Interviewer: The target is an HTH cro/C1-type domain-containing protein, possibly just one domain of it, and the binder is a nanobody, numbered sequentially along its chain.

The target sequence is: MIVENDLKSYRDKEGITQEKLAAEVGVSRQTINAIETRKYNPSLELALSLANWFNTSVEDLFWIYNNG

The starting nanobody is: QVQLVESGGGSVQPGESLRLSCQASGRGYTVFIMAWYRQAPGKQRELVARINKILVPEYGDSAWGRFTISRDNTRNTVYLQMTSLNVEDTAVYYCNGLFSPPSNPLIRTAYWGRGTQVTVSS

The predicted pose of the binder on its target:
């Protein structure tokens, strides 16, 4: 199951690079890129850290798509 | 309970402009991504543009440089400003939205409007 996200949009709105964001939340740049391209589901800790860094809720940043 | 209602379609001449509107409603639902798709006769439905709650747009190839998507979060309304229209833009334009019910904010489901016809002819 792939968790959907708006991480790139939030990062672009803040005007920061994948490298800078990765440093802020304690992961590699490659991890940020993999999340943004939906190749990797973040851990719960990472998802909460990202939501907190952007001062937003988890559900605004991450969700499950139901093609209903 | 969820509804997407398009308006603003019509017939125009090549080179003219048209503005589409779509209002989203659904008591208790939250709409996250709103988008415009189009389907010309004999072709598959294609993305024209989409925009999220923080107003970051994304454009499909057909919109390149000519169309602008915008969104009013207060009214849950998305707009598509189309300029320099040509005959190839003739299609039914569909509003699309990803919604979550109040009981399950981590699940988003796609809903579709009925579409609005845009016809470009001389």

What does the site look like?

Designer: It combines the target's helical residues Ser9, Tyr10, Lys13, Glu59 and Asp60, a strand from Phe62 to Asn66, and nearby loops. The nanobody's CDR2 sits around Ser9, while CDR3 pairs with the strand through backbone hydrogen bonds. All structures and binding effects here are computed, not measured.

Interviewer: What happens with proline 102 to aspartate and isoleucine 107 to valine, both in CDR3?

Designer: The pair is predicted to improve binding and is carried forward. Position 102 has no steady target contact either way. Ile107 rests against the target's Ile64 and Asn66, and the smaller valine keeps only Asn66. These contacts don't explain the gain.

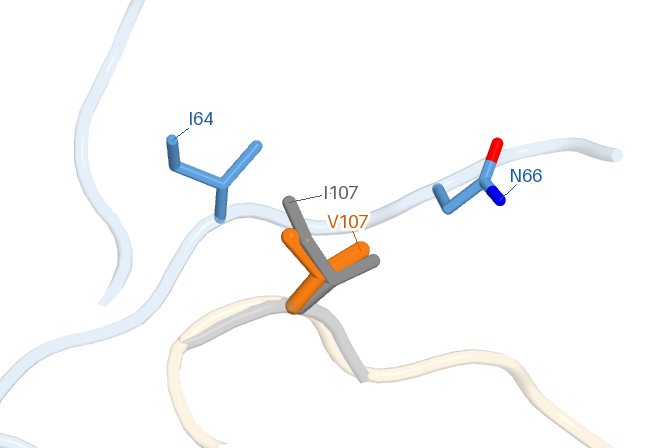
Isoleucine 107 to valine beside target Ile64 and Asn66, with the old side chain gray, the new one orange and target residues blue. Only one of the repeated predictions is pictured each time, with dashes for its possible hydrogen bonds; a bond that most other predictions lack is treated as absent in the text.

Interviewer: And isoleucine 54 to glutamate with valine 56 to leucine, in CDR2?

Designer: The modelled interaction gets weaker. Ile54 lies against the target's Ser9, Tyr10 and Lys13 and hydrogen-bonds to Lys13 through the backbone, whereas glutamate only grazes Tyr10. Leu56 trades Ser9 for Tyr10. Despite new contacts elsewhere, the nanobody's Leu106 loses its backbone bond to target Ile64. A charge may suit this patch poorly.

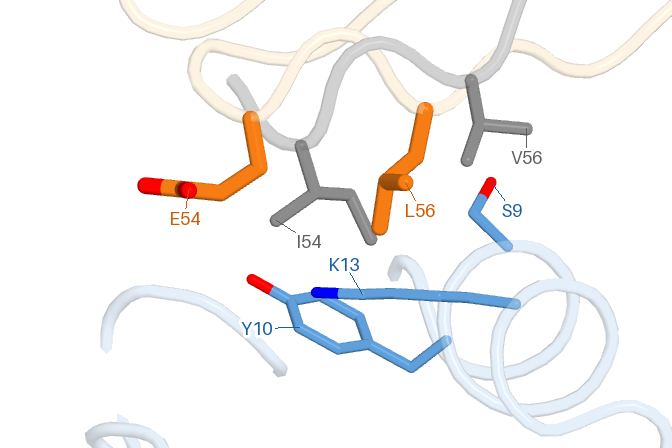
Isoleucine 54 to glutamate and valine 56 to leucine, with target Ser9, Tyr10 and Lys13.

Interviewer: Back in CDR3, what about proline 105 to methionine and alanine 110 to glycine?

Designer: Predicted binding is essentially unchanged, so neither is kept. Methionine leans on the target's Glu59 as proline does. Glycine, lacking alanine's methyl group, merely brushes the target's Tyr65 and Asn66.

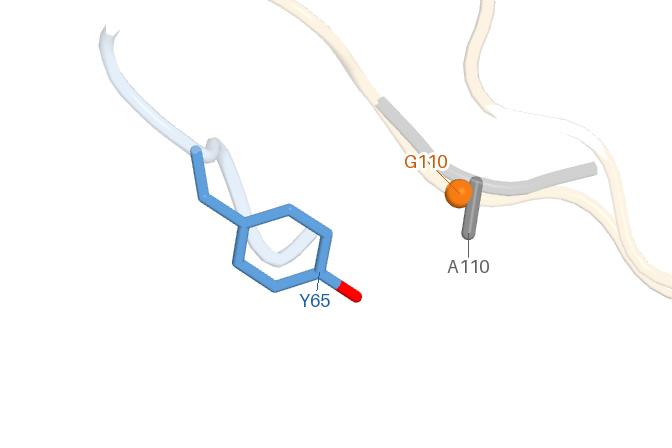
Alanine 110 to glycine beside target Tyr65.

Interviewer: Suppose those positions turn aromatic: proline 105 to tyrosine and alanine 110 to phenylalanine?

Designer: That is expected to reduce affinity sharply. The original residues touch the target's Glu59 and Tyr65, but the mutant cannot be placed on the target reliably. Two large rings together may disturb the loop, though there are no trustworthy contacts to confirm it.

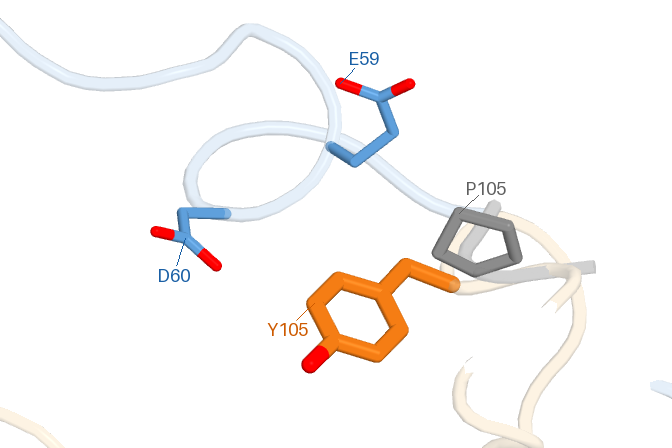
Proline 105 to tyrosine, with target Glu59 and Asp60.

Interviewer: How does asparagine 104 to glutamine fare alone?

Designer: It is computed to be neutral and isn't retained. Neither amide holds a lasting contact with the target, so lengthening this CDR3 side chain probably matters little.

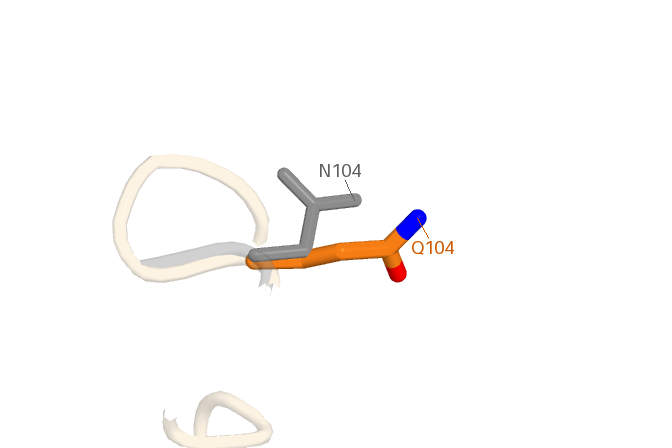
Asparagine 104 to glutamine, with no target residue near enough to draw.

Interviewer: What about proline 101 to arginine and alanine 110 to serine?

Designer: The modelled interaction gets stronger, making this the best design so far. CDR3 position 101 stays out of regular contact, and serine sits against the target's Tyr65 as alanine does. Elsewhere, the nanobody's Asn52 now meets target Asp6, and its Leu98 meets target Trp63. The loops may settle more snugly, but neither mutation can be credited alone.

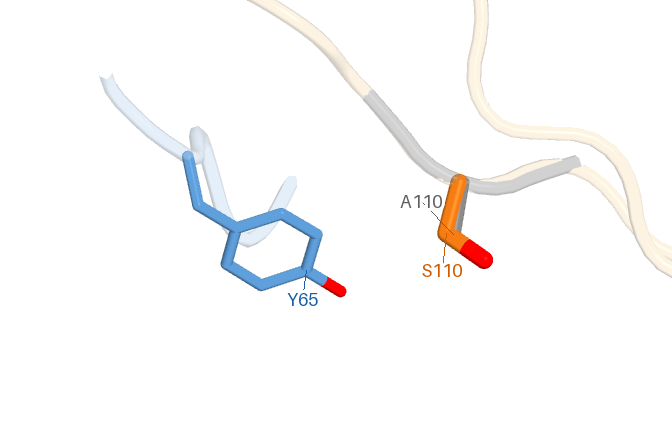
Alanine 110 to serine beside target Tyr65.

Interviewer: From there, leucine 106 to phenylalanine and serine 110 to phenylalanine?

Designer: Together they are predicted to impair binding. Phe106 keeps leucine's contacts with the target's Glu59 and Ile64 and adds Val58, while Phe110 stays on Tyr65. Some contacts appear along the strand, but the nanobody's Ile33 leaves target Trp63 and its Asn52 stops packing against Asp6. The added bulk may shift the whole nanobody.

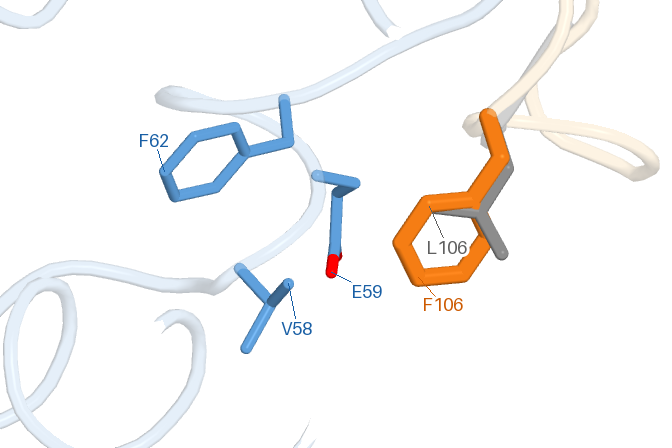
Leucine 106 to phenylalanine, with target Val58, Glu59 and Phe62.

Interviewer: And arginine 50 to tryptophan, in CDR2, with serine 110 to aspartate?

Designer: Expected affinity stays about level, so serine and arginine remain. Arg50 has no consistent contact, and tryptophan only skims the target's Asp6 and Ser9. Asp110 keeps serine's packing on target Tyr65 and adds a hydrogen bond to it. Such exposed bonds compete with water, which may limit their value.

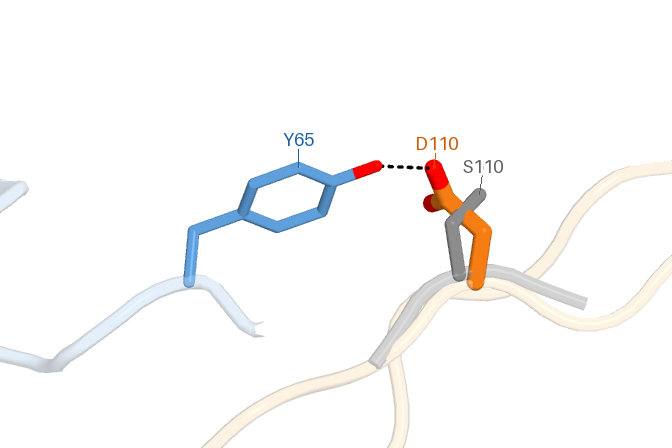
Serine 110 to aspartate beside target Tyr65.

Interviewer: What comes of isoleucine 54 to phenylalanine with leucine 106 to phenylalanine?

Designer: That is computed to be strongly unfavorable. Phe54 hardly reaches the target's Tyr10, giving up isoleucine's packing and its bond to Lys13. Phe106 again adds Val58, while nanobody Ile33 loses Trp63 and Asn52 loses Asp6. Since glutamate also comes away from this patch, isoleucine's shape may matter as well as its hydrophobicity.

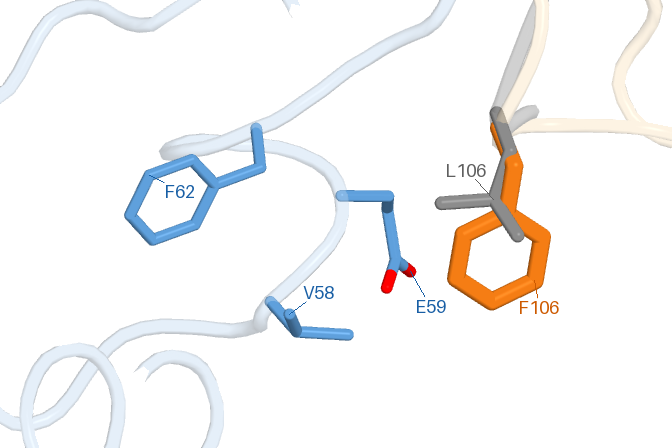
Leucine 106 to phenylalanine near target Val58, Glu59 and Phe62.

Interviewer: How about valine 107 to glycine and arginine 108 to histidine?

Designer: The modelled interaction gets much weaker, and no dependable binding arrangement emerges. Val107 touches the strand only lightly here, but Arg108 lies against the target's Trp63, hydrogen-bonds to the Glu59 backbone and pairs its own backbone with Ile64 and Asn66. Histidine probably lacks the reach, and glycine may loosen the pairing.

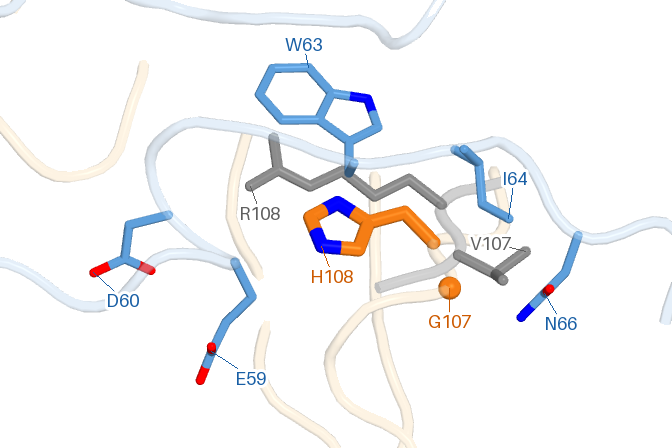
Valine 107 to glycine and arginine 108 to histidine, with target Glu59, Trp63, Ile64 and Asn66.

Interviewer: And lysine 53 to arginine, in CDR2?

Designer: Predicted binding hardly moves, and lysine stays. It forms a salt bridge with the target's Asp60 in the starting design, but by now only grazes it. Arginine, with the same charge, does likewise.

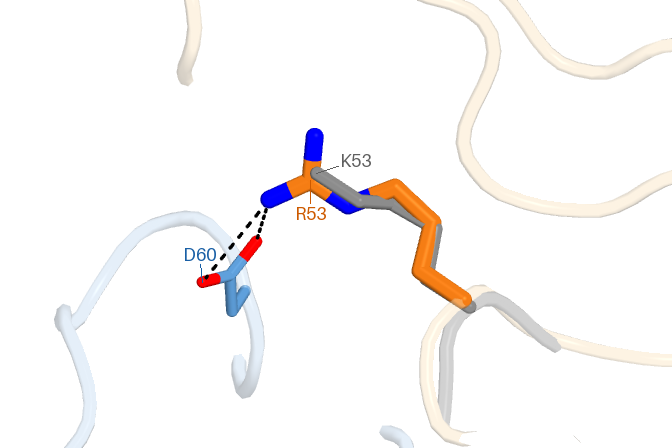
Lysine 53 to arginine beside target Asp60.

Interviewer: In CDR1, what does phenylalanine 32 to histidine do?

Designer: It is expected to enhance affinity and joins the best design so far. Phenylalanine brushes the target's Glu59 and Asp60, and histidine just Asp60. No new bond accounts for the gain, but a smaller, polar ring may be more comfortable beside those acidic groups.

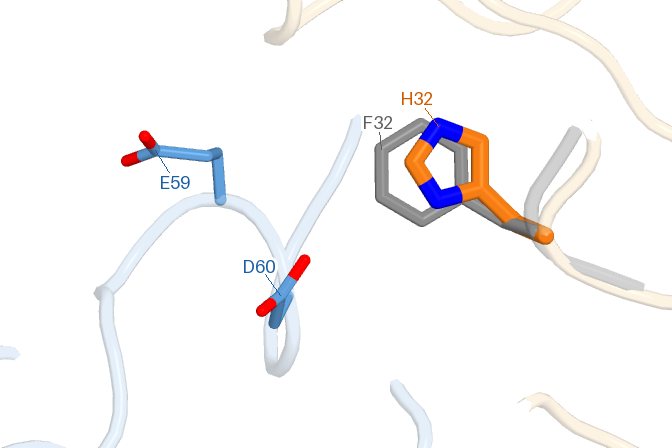
Phenylalanine 32 to histidine, with target Glu59 and Asp60.

Interviewer: What about asparagine 52 to lysine, in CDR2, with leucine 106 to phenylalanine?

Designer: They are predicted to impair binding severely. Asn52 hydrogen-bonds to the target's Asp6 and Ser9; lysine replaces that with a salt bridge to Asp6, and neighboring Ile54 loses target Tyr10 and its bond to Lys13. Phe106 reaches Val58, and nanobody Ile33 again leaves Trp63. That recurring loss casts suspicion on Phe106, although it never appears alone.

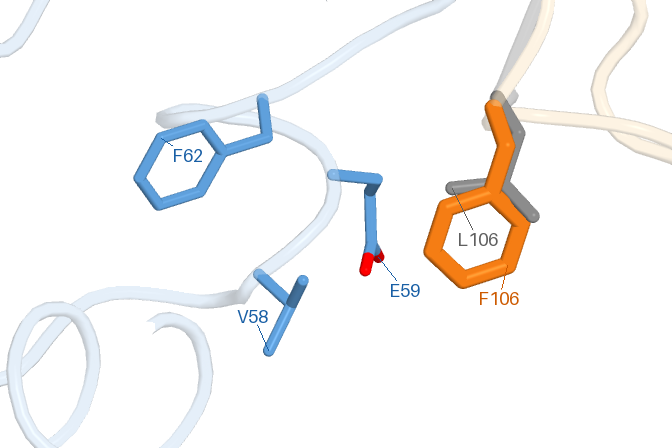
Leucine 106 to phenylalanine alongside target Val58, Glu59 and Phe62.

Interviewer: And leucine 98 to phenylalanine with proline 105 to tyrosine, in CDR3?

Designer: The modelled interaction gets far weaker. Leu98 touches both Trp63 and Tyr65 on the target, but phenylalanine keeps only Tyr65, which the nanobody's Ser110 then loses. Tyr105 rests on target Glu59 like proline, so its share is unclear from the contacts.

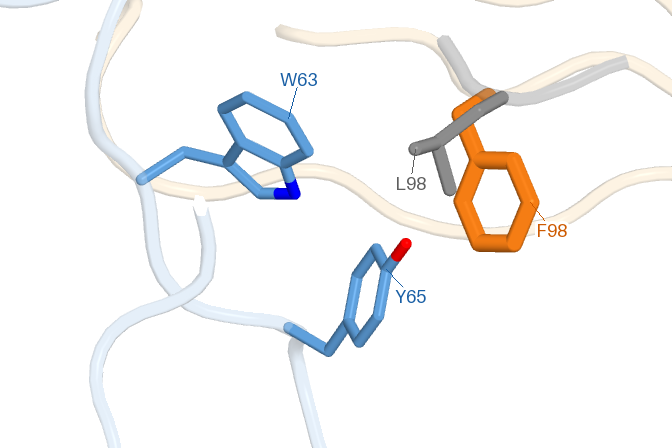
Leucine 98 to phenylalanine, with target Trp63 and Tyr65.

Interviewer: What happens with histidine 32 to arginine and valine 107 to threonine?

Designer: This design is computed to be unfavorable. Arg32 turns histidine's faint contact with target Asp60 into a salt bridge, and threonine stays against Asn66 like valine. The nanobody's Val56 loses target Lys13, however. The cause is uncertain, but a new salt bridge is no guarantee of a predicted gain.

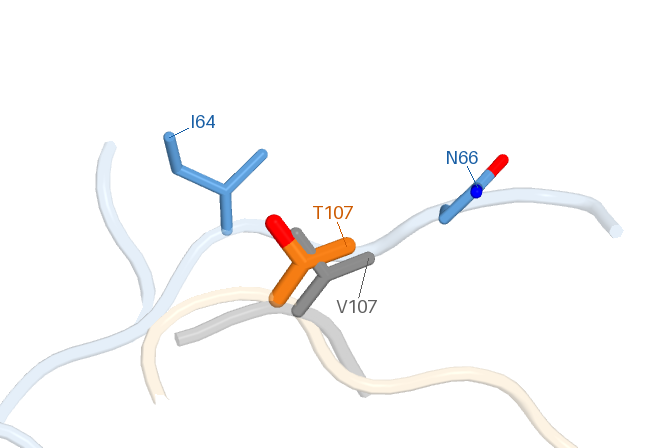
Valine 107 to threonine, with target Ile64 and Asn66.

Interviewer: And leucine 98 to phenylalanine by itself?

Designer: It is expected to reduce affinity. Again the ring keeps the target's Tyr65 but misses Trp63, and nanobody Ser110 loses Tyr65. Leucine seems to fit these aromatic residues better. The drop is smaller than with Tyr105 present, suggesting that tyrosine adds its own penalty.

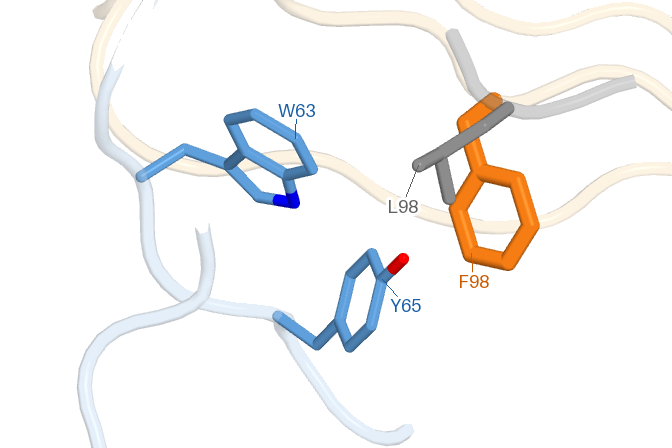
Leucine 98 to phenylalanine beside target Trp63 and Tyr65.

Interviewer: Which design comes out best overall?

Designer: The one combining phenylalanine 32 to histidine, proline 101 to arginine, proline 102 to aspartate, isoleucine 107 to valine and alanine 110 to serine. Its modelled interaction is far stronger than the starting nanobody's, and the interface is predicted with confidence.

Its sequence is: QVQLVESGGGSVQPGESLRLSCQASGRGYTVHIMAWYRQAPGKQRELVARINKILVPEYGDSAWGRFTISRDNTRNTVYLQMTSLNVEDTAVYYCNGLFSRDSNPLVRTSYWGRGTQVTVSS

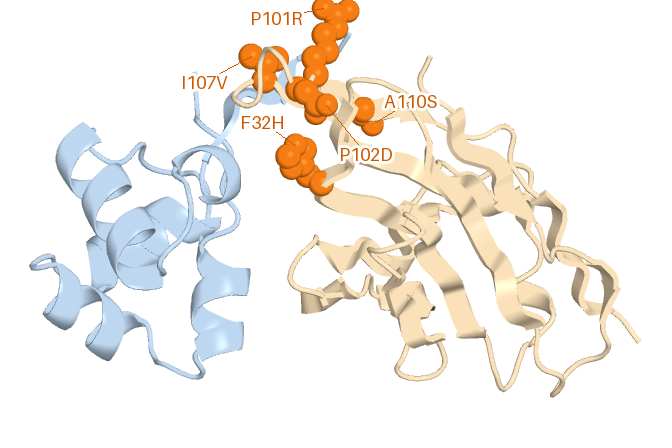
The final complex, with the target pale blue, the nanobody pale orange and side chains that differ from the start as orange spheres.

Interviewer: So what does this target want from a binder?

Designer: The predictions favor a CDR3 whose backbone pairs with the target's Ile64 and Asn66 through Leu106 and Arg108, with the long arginine also reaching Trp63 and Glu59. They favor aliphatic side chains against the target's aromatics: Ile33 on Trp63, and Leu98 on Trp63 and Tyr65. In CDR2, they retain compact, polar Asn52 at the target's Asp6 and Ser9, with branched Ile54 and Val56 against the helix. Histidine suits nanobody position 32, and small residues suit 110.

They disfavor phenylalanine at 98 and, on evidence from paired mutations, large rings at 54, 105, 106 and 110, glutamate at 54, lysine at 52, and shortening 107 and 108 together. Preserving the fit across both the helix and the strand appears to matter more than adding an isolated polar bond.